# Side-chain swaps in a minibinder against a Bacillales ABM domain-containing protein

The starting design was an 89-residue minibinder with three helices. It had no reliably modelled position on its target, an ABM domain-containing protein from Bacillales (the sequence may represent one domain).

Target sequence: MIIIHAYLVVDPKHREEFLTLSKSIVEGSQAEEGNITYRLFEESDQPNSFVIVERWKDQAAVDFHNQTAHFLNFVGQVPALVLEPVNAEVYEVVDN

Starting binder sequence: NEEREETREQLEEAAENEIESARSWLERNLDRAAEDPDFAARVLSSMGAGFSFFANLFRKHGLEDLYERFAEVYASLFRELFEALERNR

The two are predicted to dock like this:
Amino acid sequence: MIIIHAYLVVDPKHREEFLTLSKSIVEGSQAEEGNITYRLFEESDQPNSFVIVERWKDQAAVDFHNQTAHFLNFVGQVPALVLEPVNAEVYEVVDN
Amino acid sequence: NEEREETREQLEEAAENEIESARSWLERNLDRAAEDPDFAARVLSSMGAGFSFFANLFRKHGLEDLYERFAEVYASLFRELFEALERNR
Repeated sequence: MIIIHAYLVVDPKHREEFLTLSKSIVEGSQAEEGNITYRLFEESDQPNSFVIVERWKDQAAVDFHNQTAHFLNFVGQVPALVLEPVNAEVYEVVDN
Repeated sequence: NEEREETREQLEEAAENEIESARSWLERNLDRAAEDPDFAARVLSSMGAGFSFFANLFRKHGLEDLYERFAEVYASLFRELFEALERNR
């Protein structure tokens, strides 16, 4: 299982555009066979500070996700909406 | 064909937006990074993650010319950061 935490610091001027764009990737990602969970959260005391919490079955599921239209559309547009580069933390959960 | 050309256009736009975002962020934060090693490490890590992700994406789509241009720009950005660290240390 692959866990991804993608942290985004959204420019307040672009908040609504970001939320609209993120809805497409959330819905598209949740429809993928290899997706376990895909959820967008906002920090309660830090408006426009977001994290996407993702769980994928395996690396093949992540590789497929990265080639989807909803993913490519998101990564193409989101850099213009944020105050700093997206910070993605990737964890592999091994069976031990 | 038309699907490959559309994908290339999307990836080229993604590359341009990512480069512009990374360059702008580096310019805003270069002085702080030069004075704060922990912050500099976060800057480097963030830039490295962005590079690795897009570079791998371009290569998986067979876009070697886009990969090479992207890699050249990022090498320049990394060089700028390291030079600032050396001059301020």

All structures and binding effects described here were computed, and none was measured experimentally. Each step applied swaps to the best design so far and was compared with it. Swapped residues always belong to the binder.

## Step 1: N17V/S46F

N17 in helix 1 and S46 in helix 2, both polar and without assignable contacts, became hydrophobic. The predicted affinity was compromised. The binder still lacked a settled position, leaving the loss unexplained, and the pair was dropped.

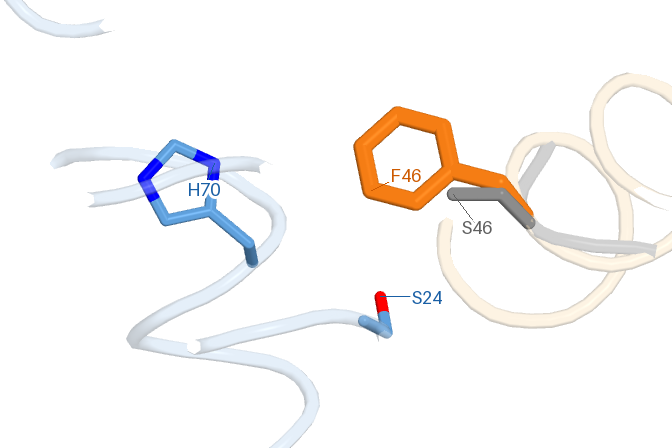
S46F near target S24 and H70, with the old binder overlaid on the new pose (in close-ups, old side chains are gray, new ones orange and target residues blue). The close-ups each come from a single predicted structure, whose polar contacts are dashed; the text counts only contacts that most of the models share.

## Step 2: A14V/E18F/F53Q

Helix 1 gained hydrophobic bulk at A14 and E18, while F53 in helix 2 became polar. None had known partners. With A14V/E18F/F53Q, the binder appeared in the model to bind less tightly. Its placement stayed uncertain, and the swaps were discarded.

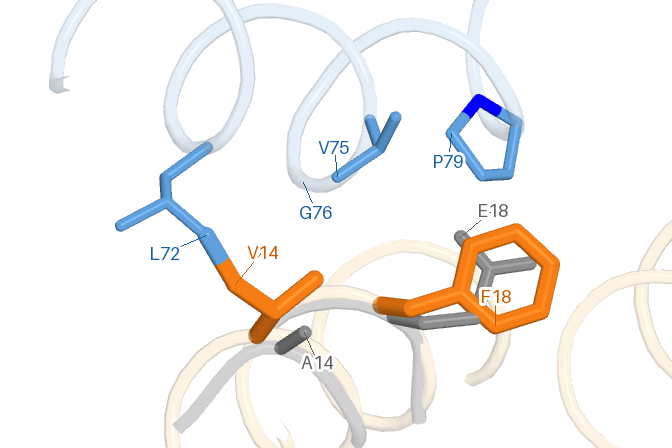
A14V and E18F near target L72, V75, G76 and P79, with the old binder overlaid on the new pose.

## Step 3: R28Y/F53M

R28 in helix 1 became aromatic and F53 became a flexible methionine, neither having defined contacts. With R28Y/F53M applied, predicted binding was reduced. No dependable interface emerged to show why, and neither swap was kept.

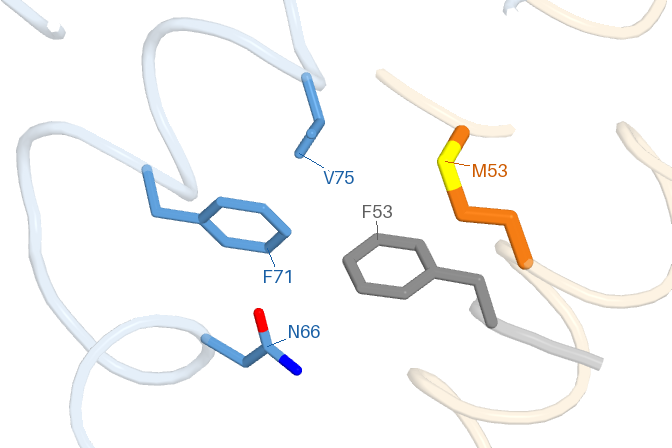
F53M near target N66, F71 and V75.

## Step 4: N17I/R28K

In the still unplaced helix 1, N17 became a branched hydrophobe and R28 traded its guanidinium for an amine. Once N17I/R28K was introduced, the modelled interaction weakened. Docking remained unresolved, and the pair was rejected.

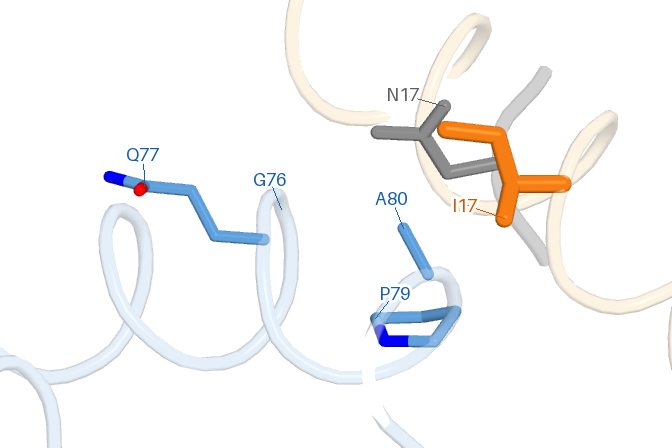
N17I near target G76, Q77, P79 and A80.

## Step 5: L11V/G50R/E83A

One residue changed in each helix, none with an established partner: L11 shrank, G50 gained a long charged side chain and E83 lost its charge. The binder's predicted hold on the target became looser. No credible pose indicated a cause, and all three were dropped.

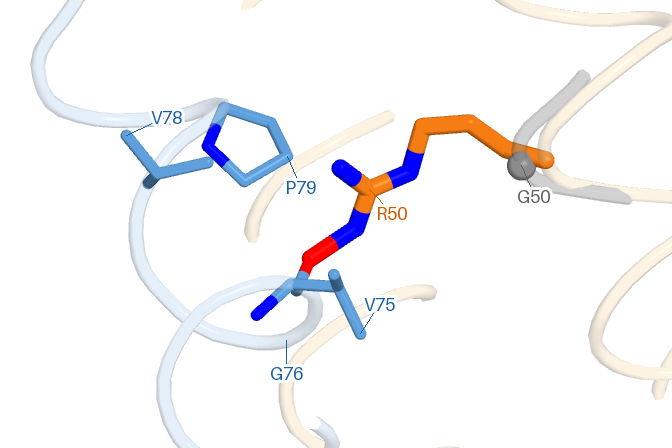
G50R near target V75, G76, V78 and P79, with the old binder overlaid on the new pose.

## Step 6: H61W

H61 in helix 2, with no assignable contacts, became a larger aromatic. The computed affinity was compromised. The binder remained unplaced, so the cause was unclear, and histidine stayed.

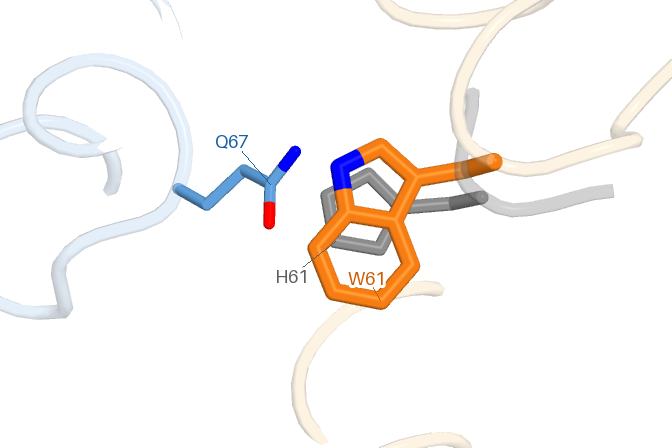
H61W near target Q67.

## Step 7: F53Y

F53, whose partners were undefined, gained a hydroxyl. With F53Y, the binder was predicted to bind less tightly. A polar group may be unwelcome here, although no reliable pose supported that inference. Phenylalanine was retained.

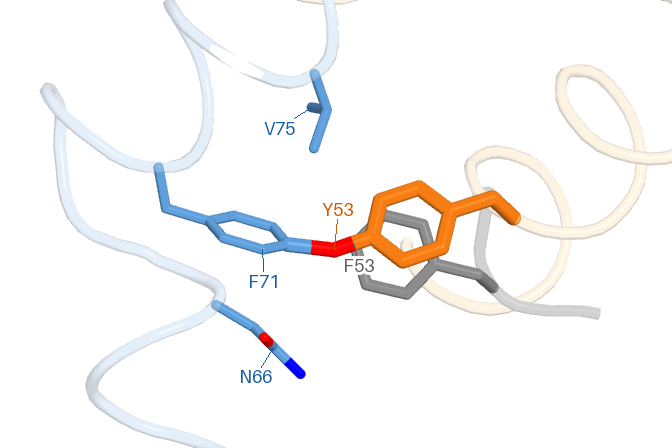
F53Y near target N66, F71 and V75.

## Step 8: W25F

W25 in helix 1, also without defined contacts, became a smaller aromatic. With W25F applied, predicted binding was greatly enhanced. The binder now adopted a well-defined pose, with F25 resting against E84 and P85 in a target loop. A phenyl ring plausibly fitted beside the proline where the broader indole could not. W25F was carried forward.

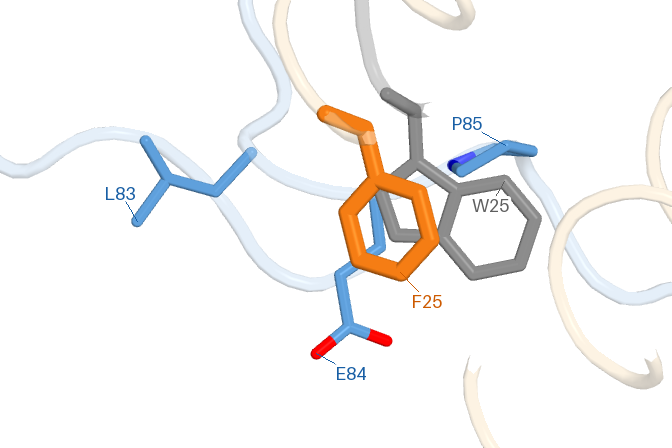
W25F near target L83, E84 and P85.

## Step 9: A49R/L66P

A49 in helix 2 lay against target N87, whereas binder L66 in helix 3 had no lasting target contact. Once A49R/L66P was introduced, the modelled interaction weakened sharply. The defined pose disappeared. Arginine may have crowded the interface, or proline may have disrupted helix 3. Both were discarded.

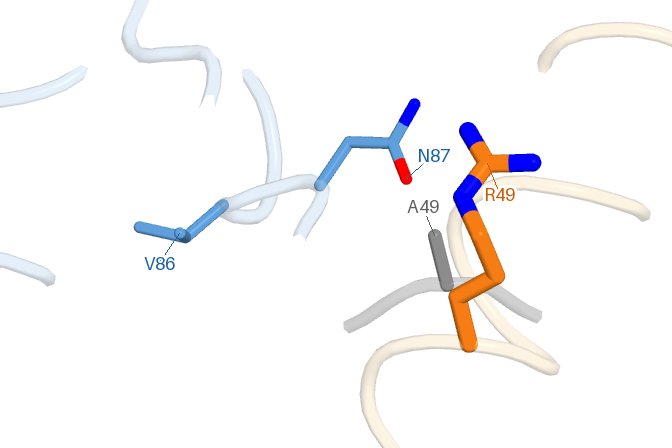
A49R near target V86 and N87, with the variant overlaid on the earlier design's pose.

## Step 10: R28V/F53W/K60R

R28 touched target L83 and hydrogen-bonded to its backbone. F53 met target F71, V75 and A88, and K60 in helix 2 formed a salt bridge with target D63. After these swaps, the predicted hold was much looser.

R60 preserved the salt bridge, but V28 had no persistent contact. W53 left target F71 and lay against target V75, V78, V86 and A88. The lost hydrogen bond or the repositioned ring could have been responsible. The set was rejected.

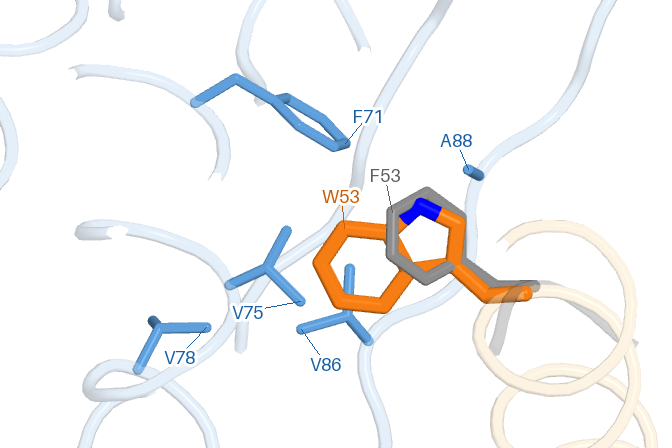
F53W near target F71, V75, V78, V86 and A88.

## Step 11: E18N/L77V

E18 in helix 1 rested on target P79, while binder L77 in helix 3 had no regular target partner. The predicted affinity of E18N/L77V was severely compromised.

The pose shifted, and N18 hydrogen-bonded to the backbone of target V75. Binder A14 reached target L72 as T7 left it. Binder S21 took over N17's hydrogen bond to the target G76 backbone, and N17 moved from target P79 to lie against G76. These exchanges did not explain the loss. Valine, a poorer helix former than leucine, may have unsettled helix 3. The pair was dropped.

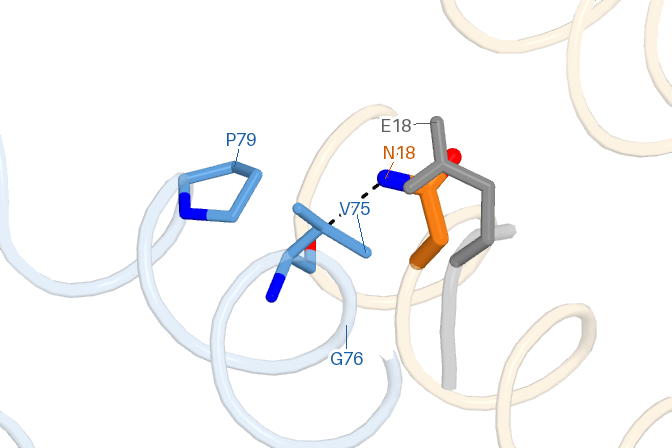
E18N near target V75, G76 and P79, with the old binder overlaid on the new pose.

## Step 12: E18R/F25H/F54W

E18 contacted target P79, F25 met target E84 and P85, and F54 in helix 2 covered target V75 and P79. With E18R/F25H/F54W, the binder was predicted to bind far less tightly. It no longer docked reliably. Charge reversal, a more polar ring or added bulk could each have disturbed the fit, and none was kept.

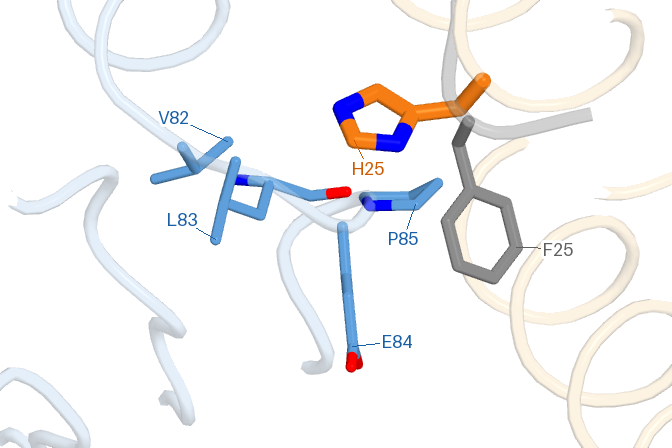
F25H near target V82, L83, E84 and P85, with the variant overlaid on the earlier design's pose.

## Step 13: T7Q/Q10I

Early in helix 1, T7 touched target L72, and Q10 only grazed target L72, N73 and G76. With T7Q/Q10I applied, computed binding was enhanced.

Q7 kept the leucine contact and added a hydrogen bond to the backbone of target Q67. Binder I10 and H61 both settled against target L72. A longer polar side chain and better hydrophobic coverage of the leucine may both have helped. The pair was carried forward.

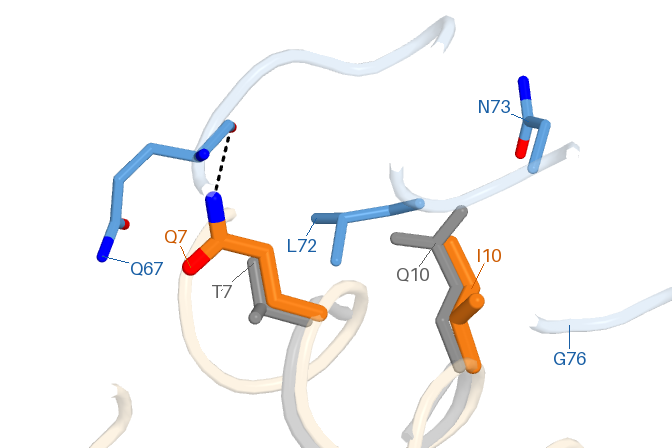
Q10I and T7Q near target Q67, L72, N73 and G76.

## Step 14: E18N/A22T/G50Y

E18 lay on target P79, A22 in helix 1 had no stable partner, and G50 skimmed target P85 and V86. Once E18N/A22T/G50Y was introduced, the predicted interaction strengthened.

The pose shifted, with binder A14, N17 and S21 rearranging as in step 11 and Q7 leaving target L72. N18 hydrogen-bonded to the backbone of target V75 and lay against target G76, forming a backbone-to-backbone hydrogen bond there. Y50 now covered target P79, which T22 brushed.

Tyrosine may have replaced the proline contact that position 18 gave up, a compensation absent in step 11. No swap was tested alone, however. All three were carried forward.

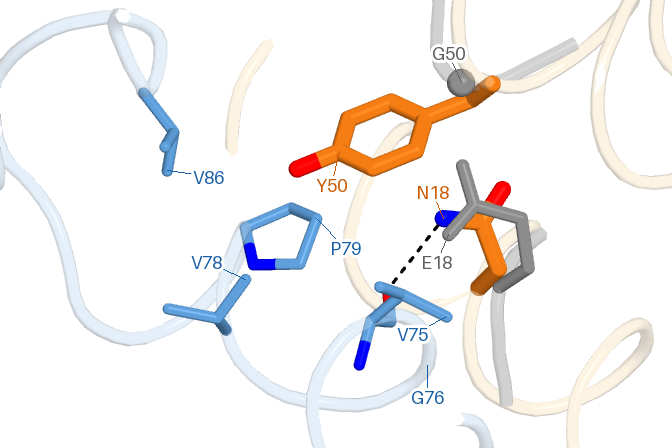
E18N and G50Y near target V75, G76, V78, P79 and V86, with the old binder overlaid on the new pose.

## Step 15: A71T

Binder A71 in helix 3, which made no consistent target contact, became threonine. The predicted hold was neither appreciably tighter nor looser. T71 likewise found no partner, probably explaining the indifference, and alanine stayed.

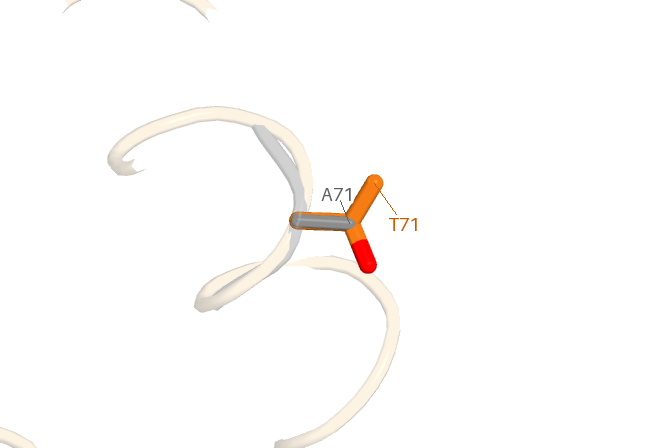
A71T, with no target residue close enough to be drawn.

## Step 16: R42S/F54L

In helix 2, R42 formed a salt bridge with target E84, and F54 lay against target V75. The modelled affinity of R42S/F54L was compromised.

S42 merely brushed target P85, and L54 scarcely reached target L72. Binder Y50 picked up target V75, while N18 lost its packing against target G76. The smaller side chains probably sacrificed charge pairing, hydrophobic coverage or both, and were discarded.

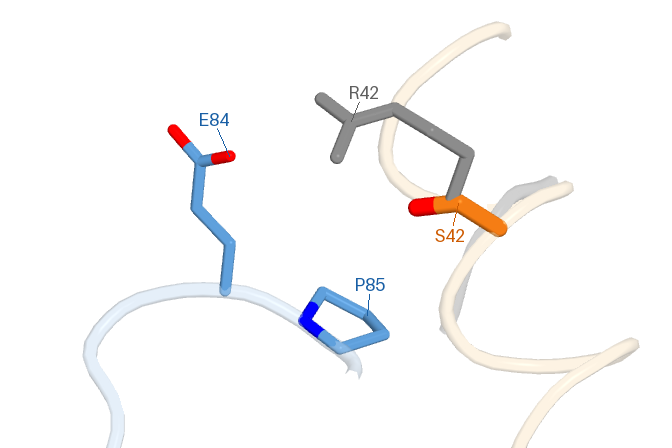
R42S near target E84 and P85.

## Step 17: N17H/R32W/F39L

In helix 1, N17 touched target G76 and R32 formed a salt bridge with target E84. F39 in helix 2 rested on target P85. With N17H/R32W/F39L, the binder was expected to bind much less tightly.

H17 reached target G76 and Q77, but W32 had no lasting partner and L39 only grazed target P85. Binder R42 gained packing and a backbone hydrogen bond at that proline, while R28 lost its bond to the target P79 backbone. A poorer grip around the loop was a plausible cause. The set was rejected.

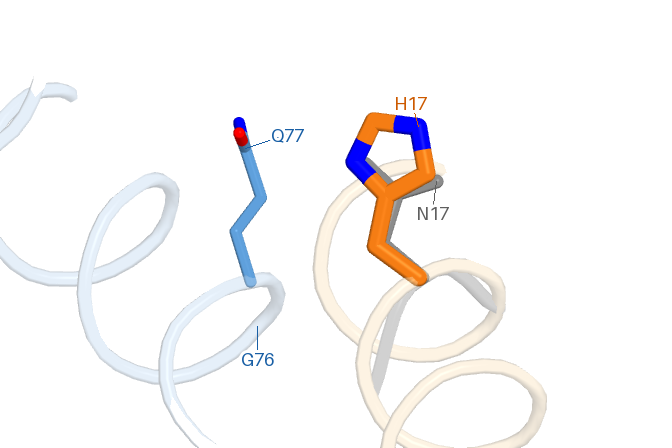
N17H near target G76 and Q77.

## Step 18: F25N

F25 sat against target V82, E84 and P85. With this ring replaced by a small amide, predicted binding was reduced.

N25 touched target P79 and hydrogen-bonded to the backbone at target P79 and V82. However, binder R28 lost its bond to target P79, and F39 left target P85. The new hydrogen bonds apparently could not compensate for a well-fitted hydrophobic ring. Phenylalanine was retained.

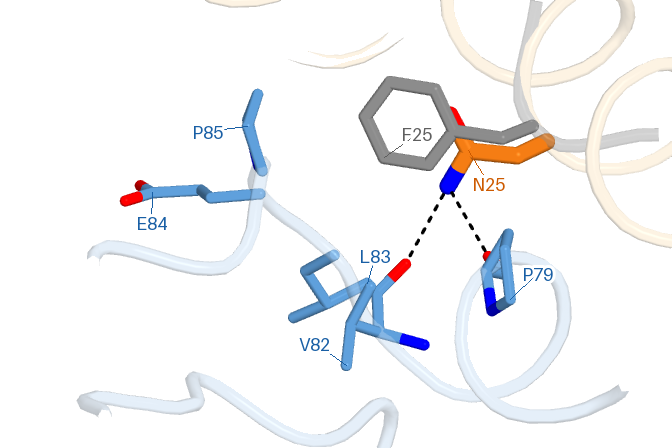
F25N near target P79, V82, L83, E84 and P85.

## The final design and what the target favors

The best design overall came from step 14 and carried T7Q/Q10I/E18N/A22T/W25F/G50Y. It had a confidently modelled interface and was predicted to bind far better than the start.

Final binder sequence: NEEREEQREILEEAAENNIESTRSFLERNLDRAAEDPDFAARVLSSMGAYFSFFANLFRKHGLEDLYERFAEVYASLFRELFEALERNR

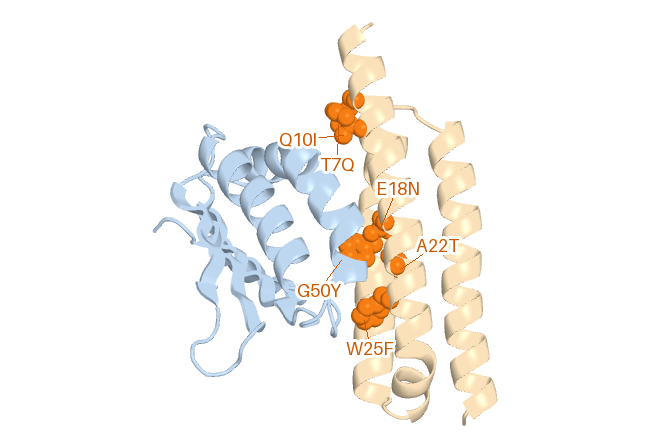
The final complex, with the target pale blue, the binder pale orange and side chains differing from the start shown as orange spheres.

The predictions favored covering the target's helical surface from N66 to A80, and the adjoining loop, with binder helices 1 and 2. The clearest preference was phenylalanine at binder position 25, against target V82, E84 and P85. It outperformed both tryptophan and asparagine in single swaps. Around it, binder F39 and V43 covered target P85, R32 and R42 paired with target E84, and R28 hydrogen-bonded to the backbone of target P79 and V82.

Along the helical surface, the favored design placed nonpolar I10, L11 and A14 on target L72. Aromatic Y50 met target P79, F53 met target N66, F71 and L72, and F54 met target V75. Compact polar N17, N18 and S21 gathered at target G76, the latter two hydrogen-bonding to exposed backbone. At the far end, binder Q7 and H61 hydrogen-bonded to target Q67, with L57 alongside.

The predictions argued against tyrosine at binder position 53 and tryptophan at 61, although both were tested before a pose was established. Combined swaps also suggested avoiding loss of the loop-facing arginines, smaller residues at 39 or 54, and poor helix formers in helix 3, without isolating any one cause.